User: The target is the anti-sigma factor ChrR from Mesorhizobium.

Target sequence: MWKGQVVTTQALTNRLERGSRFIDLNSVEWTQAEPGVYMKAIYKDEASGESTILMKLDPGTRSAMHSHDQLEEVLVLEGSFSDRDNTYTAGQYCIRAVGAEHETFSEHGGIVLLIYRK

Starting nanobody, numbered sequentially along the chain: EVQLQESGGGLVQAGGSLRLSCAASGSISSDDHLGWYRQAPGKQREVVAVIRPNGSTAYVDSVKGRFTISRDNAKNTVYLQMNSLKPEDTAVYYCNVIDWVTGEPGEWGKGTLVTVSS

Predicted starting complex, target first:
């Protein structure tokens, strides 16, 4: 626990050049993107196109087939997620190449950390 | 910055139809998901329908089979065709975008009021 540090609920909107940014994600509000799909913005850098978000799926929710212009890294924080080939649970990690098509299903719901790199 | 203007609301009897329009000014990212949302008096804003970059759609269960989201890229406009309207569909309807890479929504407009009388 970082005692005495300034903790914010706002996403970092440019690459951090100095110091540290401390964000309490439990106090950040979810934005509903689609039925059963929620997101929290954590970090973005428009110059590089990088970003970090949390994504939550309600039970029985499927996130549609799509691809990204970025390499996608996924850490499962809670629950479980499936794609066409695999099921991932808390602590497991997936890396998807630029342009890889995928969709995500969560029979019982869950939360993932998503990191987009260039 | 994209700006969105809702129109097409009005008073309609139960069982009737309305078509909402959402005109966009400015650029919409290829990663953006476009959606219709609604807020009934005293309630939180909820997602109604989304249309994704690849053309696929998703709907909240309460409107499936009755509402259709579509877009006309030439006119930079998104539509919501609402059929078989019920009194519980009464709300202010908003359109917005969500950038799925950053998790950030656009600015909310004033919306368009739909009132469904019994």

Reply: All structures and effects on binding discussed here are computed estimates, and none has been tested by experiment.

User: With the starting nanobody as the reference, what does p.Ile98Leu/p.Val101Gln do in CDR3?

Reply: It comes out behind in the prediction. Leu98 meets target Ala33 just as isoleucine does. Gln101 hydrogen-bonds to target Gln70, but gives up valine's contact with target Tyr116 and its backbone hydrogen bond to target Ser51. The salt bridge to target Lys44 also passes from binder Glu104 to Asp99. A polar side chain may suit position 101 less well than a hydrophobic one.

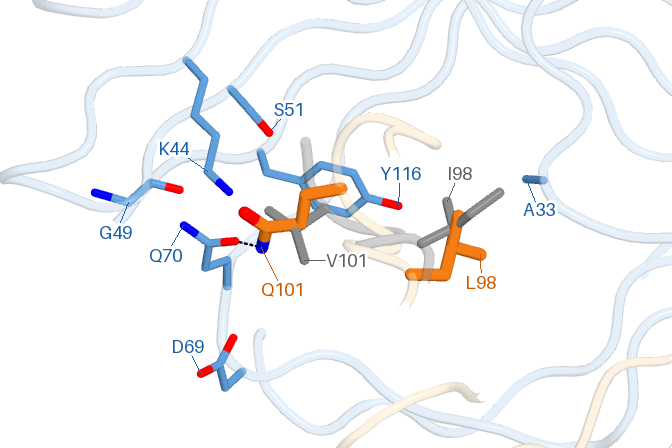
p.Ile98Leu/p.Val101Gln near target Ala33, Ser51, Gln70 and Tyr116, with old side chains gray, new ones orange and target residues blue. Dashes in these pictures mark polar contacts in a single prediction; the discussion ignores those that don't recur across predictions.

User: What about p.His33Gln/p.Glu104Phe?

Reply: This design is predicted to bind worse. In CDR1, Gln33 trades histidine's hydrogen bond to target Glu34 for one to the backbone of target Ala33. In CDR3, Phe104 rests against target Ala41 but cannot replace glutamate's salt bridge to target Lys44. The nanobody also sits differently, so the cost is hard to assign.

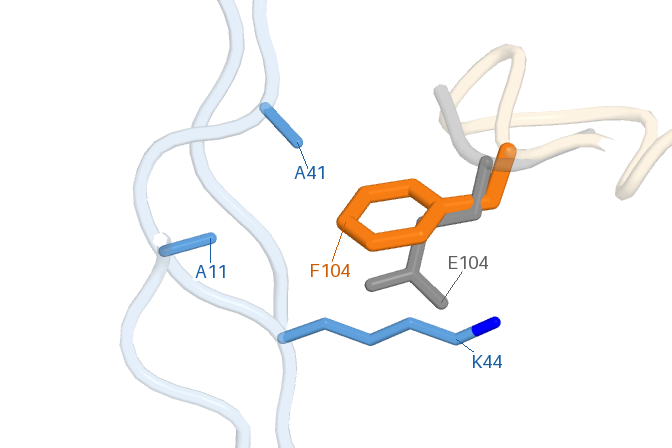
p.Glu104Phe with target Ala11, Ala41 and Lys44.

User: And p.Thr102Ser/p.Gly103Pro?

Reply: That is a large predicted loss, with no reliable placement of the nanobody. In the reference, Thr102 leans on target Lys44 and Gly103 skims target Met39, Ala41 and Ile53. Serine removes a methyl group and proline restricts the backbone, and either could unsettle CDR3.

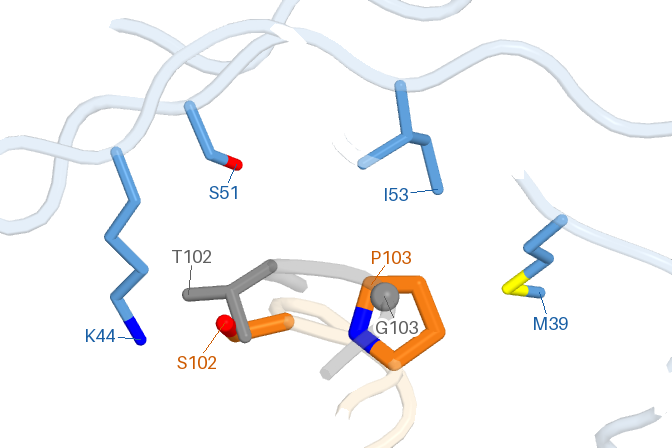
p.Thr102Ser/p.Gly103Pro with target Met39, Lys44, Ser51 and Ile53.

User: How does p.Gly103Ala/p.Glu104Pro fare?

Reply: It underperforms in silico. Ala103 only grazes target Met39, while Pro104 touches target Thr31 and lacks glutamate's charge pairing with target Lys44. The missing salt bridge and a stiffer loop are both plausible causes.

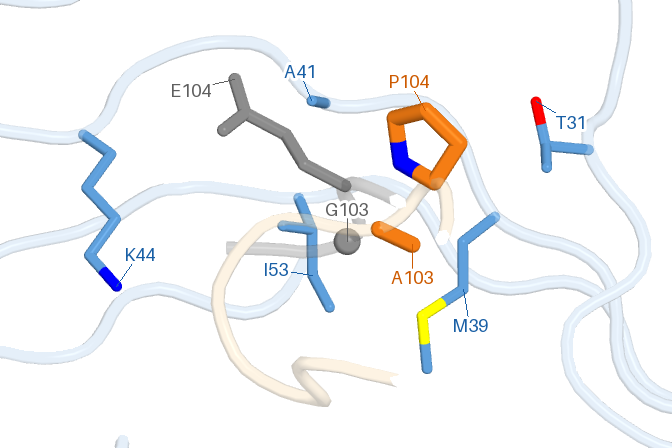
p.Gly103Ala/p.Glu104Pro with target Thr31, Met39, Ala41 and Lys44.

User: What happens in CDR2 with p.Arg52Tyr/p.Tyr59Trp?

Reply: The pair is predicted to be harmful. Tyr52 still reaches target Glu34 and Ala64, but a neutral hydrogen bond replaces arginine's salt bridge to Glu34. Binder position 59 remains on the fringe of target Pro35 with either ring, which makes the lost positive charge the likelier explanation.

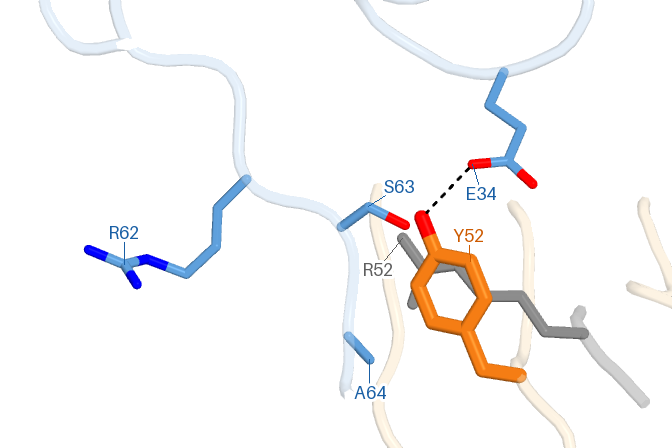
p.Arg52Tyr with target Glu34, Arg62, Ser63 and Ala64.

User: And p.Arg52Tyr/p.Trp100Ser?

Reply: It comes out far behind in the prediction, without a dependable complex. Trp100 in CDR3 covers target Ala33, Glu34, Val37, Met39 and Met55, a largely nonpolar patch that serine is too small to fill. Since the previous design still docks with Tyr52, suspicion falls mainly on Ser100.

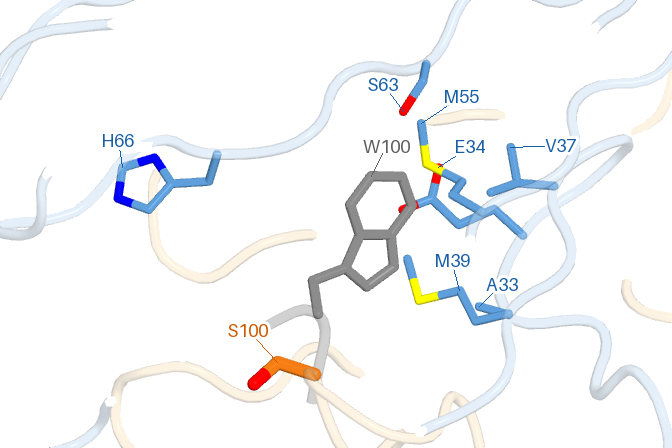
p.Trp100Ser with target Ala33, Glu34, Val37, Met39 and Met55.

User: What does p.Arg52Asp/p.Thr102Ser give?

Reply: A large predicted loss, and the binding position is too uncertain to read new contacts. Aspartate would put a negative charge where arginine pairs with the acidic target Glu34, and serine trims the side chain that lies against target Lys44. Their effects cannot be separated here.

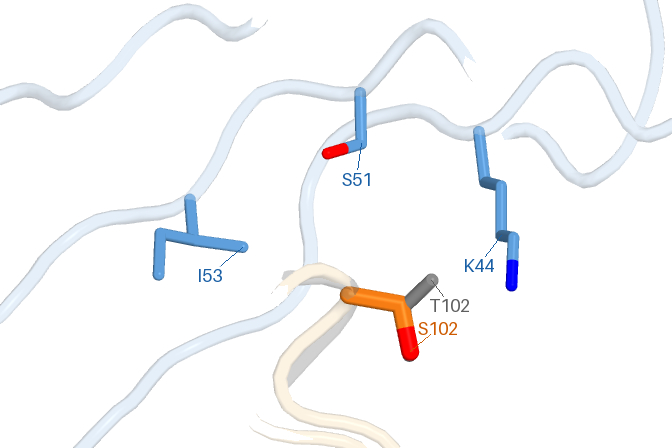
p.Thr102Ser with target Lys44, Ser51 and Ile53.

User: How about p.Asp31Ser/p.Trp100Tyr?

Reply: This design outperforms the reference in silico and takes its place, so both mutations carry forward. Asp31 in CDR1 sits near target Asp69, and serine removes that likely repulsion while making no lasting contact itself. Tyr100 keeps an aromatic ring on target Ala33, Glu34, Met39 and Met55, losing Val37 but adding a hydrogen bond to Glu34. Either change could account for the gain.

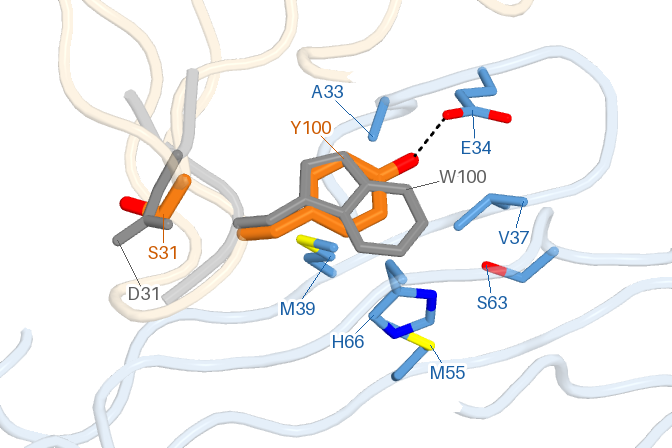
p.Asp31Ser/p.Trp100Tyr with target Ala33, Glu34, Val37, Met39 and Met55.

User: What is the effect of p.Tyr59Leu/p.Gly103Trp?

Reply: It is predicted to bind much worse. Binder position 59 stays peripheral. Where glycine only skims the surface, Trp103 presses against target Ala33, Met39, Ala41 and Ile53 and forms a backbone hydrogen bond to target Thr31. However, binder Tyr100 loses its hold on target Ala33 and Glu34, suggesting that the new ring crowds out a more valuable one.

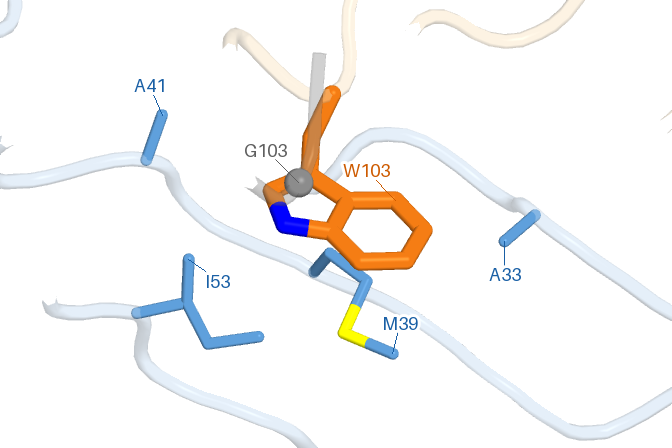
p.Gly103Trp with target Ala33, Met39, Ala41 and Ile53.

User: And p.Ile98Met/p.Val101Ile?

Reply: This is a predicted gain, and the design becomes the reference with both mutations kept. Met98 touches target Thr31, Ala33 and Met39, as Ile98 does in the outgoing reference. Ile101 retains the backbone hydrogen bond to target Ser51 and the contacts with target Gln70 and Tyr116, and its extra carbon extends the reach to target His68. A fuller hydrophobic fit there may help, though methionine could contribute too.

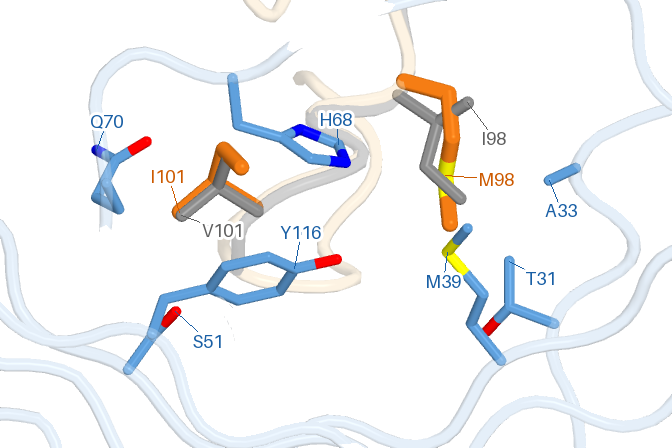
p.Ile98Met/p.Val101Ile with target Thr31, Ala33, Met39, Ser51, His68, Gln70 and Tyr116.

User: What about p.Ser30Gly/p.Tyr100Val?

Reply: It underperforms badly in silico. Binder position 30 in CDR1 has no consistent contact before or after. Val100 merely brushes target Met39, abandoning tyrosine's contacts with target Ala33 and Glu34. Hydrophobicity alone seems insufficient without the reach of a ring.

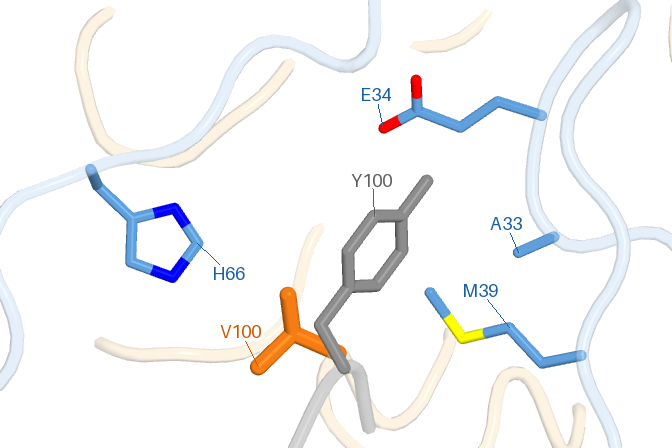
p.Ser30Gly/p.Tyr100Val's change at position 100, with target Ala33, Glu34 and Met39.

User: How does p.Tyr100Ala/p.Gly103Leu compare?

Reply: The predicted loss is large. Ala100 makes none of tyrosine's contacts, and although Leu103 reaches target Ala33, the nanobody settles in a different position. Binder Met98 leaves target Thr31 and Met39, and Ile101 loses its hydrogen bond to target Ser51. Binder Asp99 pairs with target Lys44 but also approaches the like-charged target Glu46. Bulk at 103 apparently cannot stand in for the ring at 100.

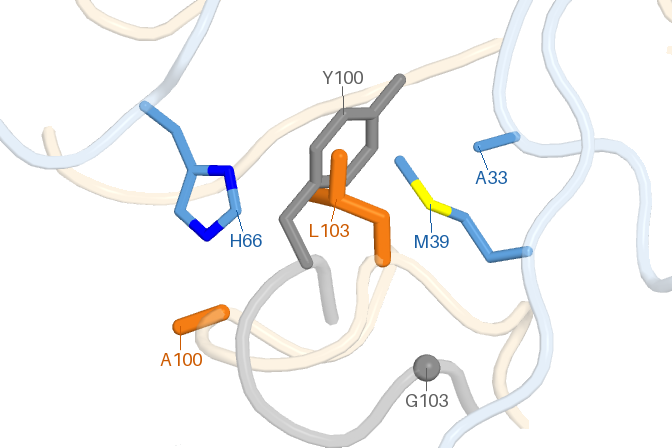
p.Tyr100Ala/p.Gly103Leu with target Ala33, Met39 and His66, the old binder overlaid on the new pose.

User: And p.Thr102Ser/p.Gly103Ser?

Reply: Even these modest mutations are predicted to be very harmful, leaving no trustworthy docked structure. Threonine's methyl may matter against target Lys44, or the loop may need glycine's flexibility beside target Met39, Ala41 and Ile53. All three designs with Ser102 so far fall a long way, but each carries a second mutation.

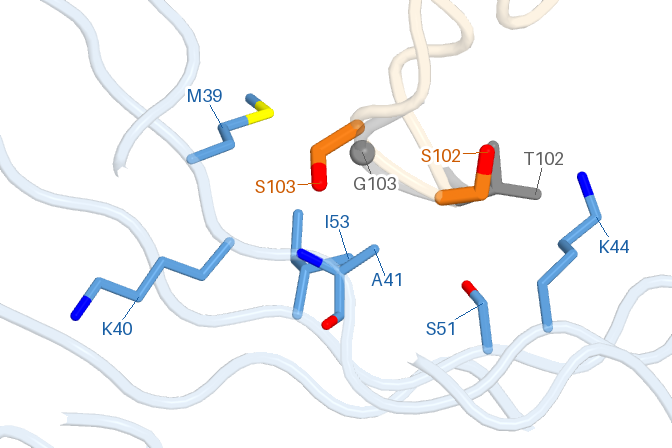
p.Thr102Ser/p.Gly103Ser with target Met39, Ala41, Lys44 and Ile53.

User: What does p.Arg52Trp/p.Pro105Leu do?

Reply: It lands far behind in the prediction. Trp52 touches target Ala64 but forfeits the salt bridge to target Glu34, and binder Tyr100 also loses packing against that glutamate. Leu105 in CDR3 keeps proline's contact with target Thr31. Weaker engagement of Glu34 is a likely cause, though removing proline may also loosen the loop.

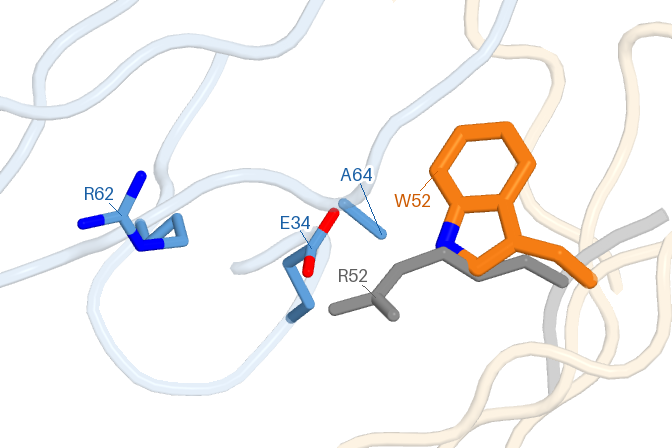
p.Arg52Trp with target Glu34, Arg62 and Ala64.

User: What about p.Val50Lys/p.Tyr59Thr in CDR2?

Reply: This one is predicted to bind worse. Lys50 keeps valine's contact with target Glu34 and adds a hydrogen bond to the backbone of target Ala33, yet forms no salt bridge. Thr59, like tyrosine, only grazes target Pro35. The contacts do not explain the loss.

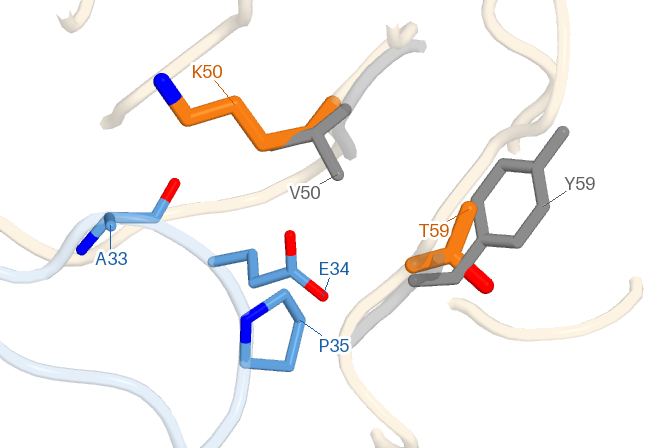
p.Val50Lys/p.Tyr59Thr with target Ala33, Glu34 and Pro35.

User: And p.Ser30Lys/p.Tyr100Gln?

Reply: The result is a large predicted loss, with no convincing arrangement of the two proteins. Binder Ser30 has no stable contact to lose, so position 100 is the likelier source. Glutamine can form hydrogen bonds, but lacks the flat face that tyrosine lays on target Ala33, Glu34 and Met39.

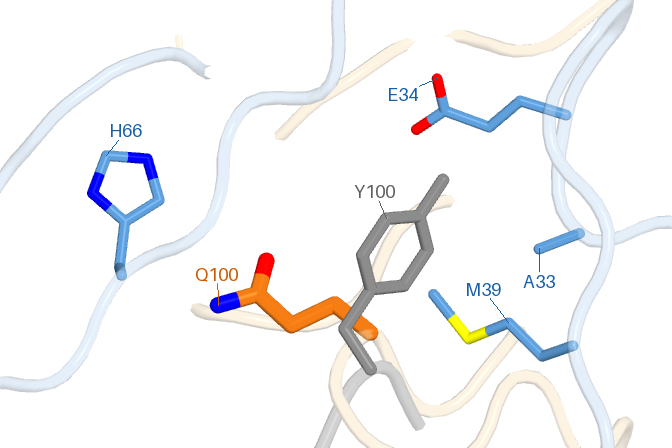
p.Tyr100Gln with target Ala33, Glu34 and Met39.

User: How does p.Tyr100Phe/p.Ile101Val do?

Reply: It is predicted to be harmless, about level with the reference, which stays unchanged. Phe100 lacks the hydrogen bond to target Glu34 but keeps the ring contacts and adds target Val37 and Met55. Val101 gives up only target His68. Elsewhere, binder Tyr37 hydrogen-bonds to the backbone of target Ala33, and binder Ala58 meets target Pro35. The ring seems to matter more than its hydroxyl, though gains and losses may be cancelling.

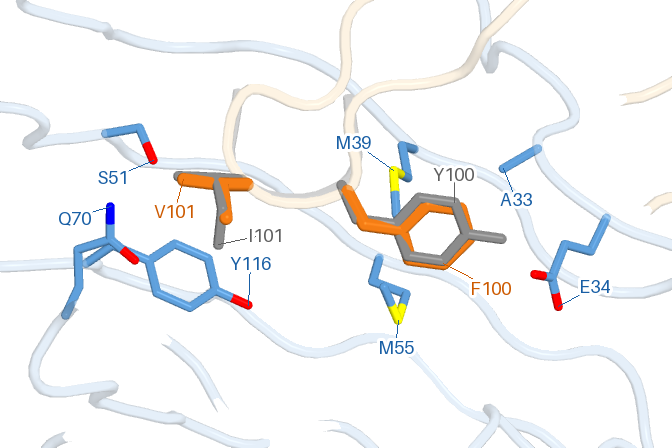
p.Tyr100Phe/p.Ile101Val with target Ala33, Glu34, Met39, Ser51, Met55, Gln70 and Tyr116.

User: What happens with p.Val50Tyr/p.Ile101Asn?

Reply: It underperforms in silico. Tyr50 adds target Ala33 to valine's contact with target Glu34, but binder Tyr100 no longer lies against that glutamate. Asn101 preserves the backbone hydrogen bond to target Ser51 while losing target His68, Gln70 and Tyr116. As with glutamine, a polar side chain seems a poor substitute there, though Tyr50 may share the cost.

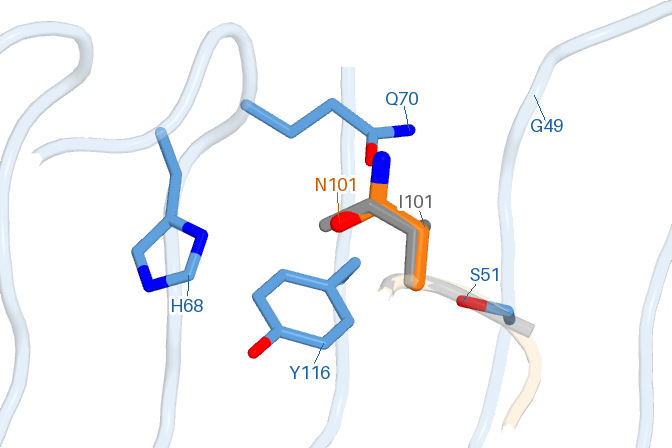
p.Ile101Asn with target Ser51, His68, Gln70 and Tyr116.

User: And p.Arg52Tyr/p.Tyr100Gly?

Reply: That design is predicted to bind far worse, and its placement is unresolved. It removes both the salt bridge and the tyrosine hydrogen bond to target Glu34, along with the ring covering target Ala33 and Met39. An earlier design still docks with Tyr52, so Gly100 is probably the heavier blow.

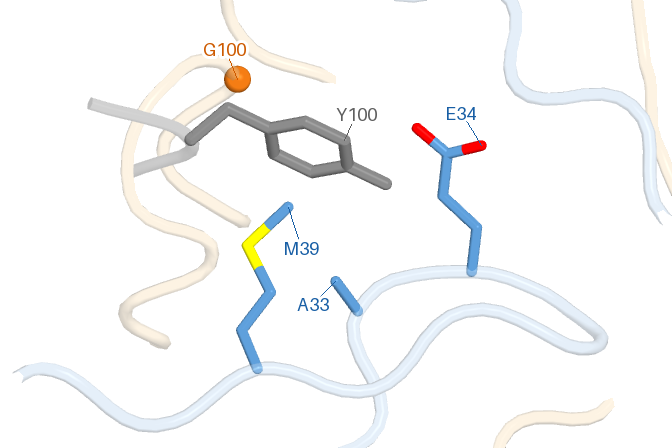
p.Tyr100Gly with target Ala33, Glu34 and Met39.

User: Which design is best overall?

Reply: The one carrying p.Asp31Ser/p.Ile98Met/p.Trp100Tyr/p.Val101Ile. It comes out ahead of the starting nanobody in the prediction, with a moderately confident modeled interface.

Its sequence is: EVQLQESGGGLVQAGGSLRLSCAASGSISSSDHLGWYRQAPGKQREVVAVIRPNGSTAYVDSVKGRFTISRDNAKNTVYLQMNSLKPEDTAVYYCNVMDYITGEPGEWGKGTLVTVSS

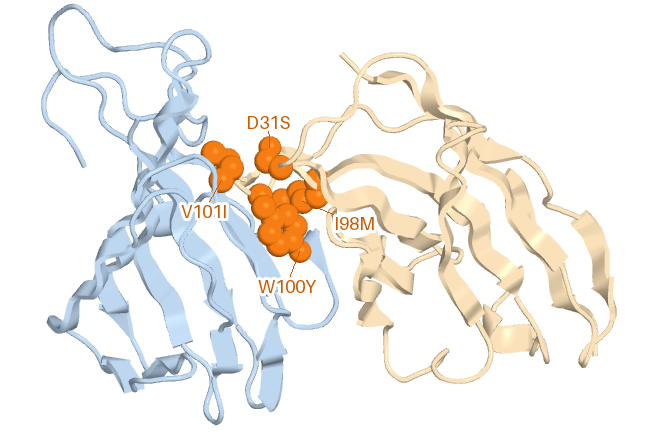
The whole final complex, with the target pale blue, the binder pale orange and the side chains that differ from the start as orange spheres.

User: What does this target want from a binder?

Reply: The predictions favor a CDR3 lying across the target's strands, with an aromatic residue at binder position 100 over target Ala33, Glu34 and Met39. Tyrosine, phenylalanine and tryptophan all fit there. They also favor isoleucine or valine at 101, beside target Gln70 and Tyr116, with its backbone bonded to target Ser51.

Two charge pairs appear worth keeping: binder Arg52 with target Glu34, and binder Glu104 with target Lys44. Binder Met98, Thr102 and Pro105 supply supporting contacts, while framework Val47 and CDR2 Val50 lie against the stretch from target Gln32 to Pro35. A neutral residue at binder position 31 may help by avoiding repulsion from target Asp69.

The predictions disfavor small or nonaromatic residues at 100, polar ones at 101, serine at 102, replacing Gly103 or Val50, and breaking either salt bridge. Because the mutations come in pairs, these preferences are inferences, best supported at position 100. Added contacts are no guarantee of a predicted gain, especially when they displace those around target Glu34.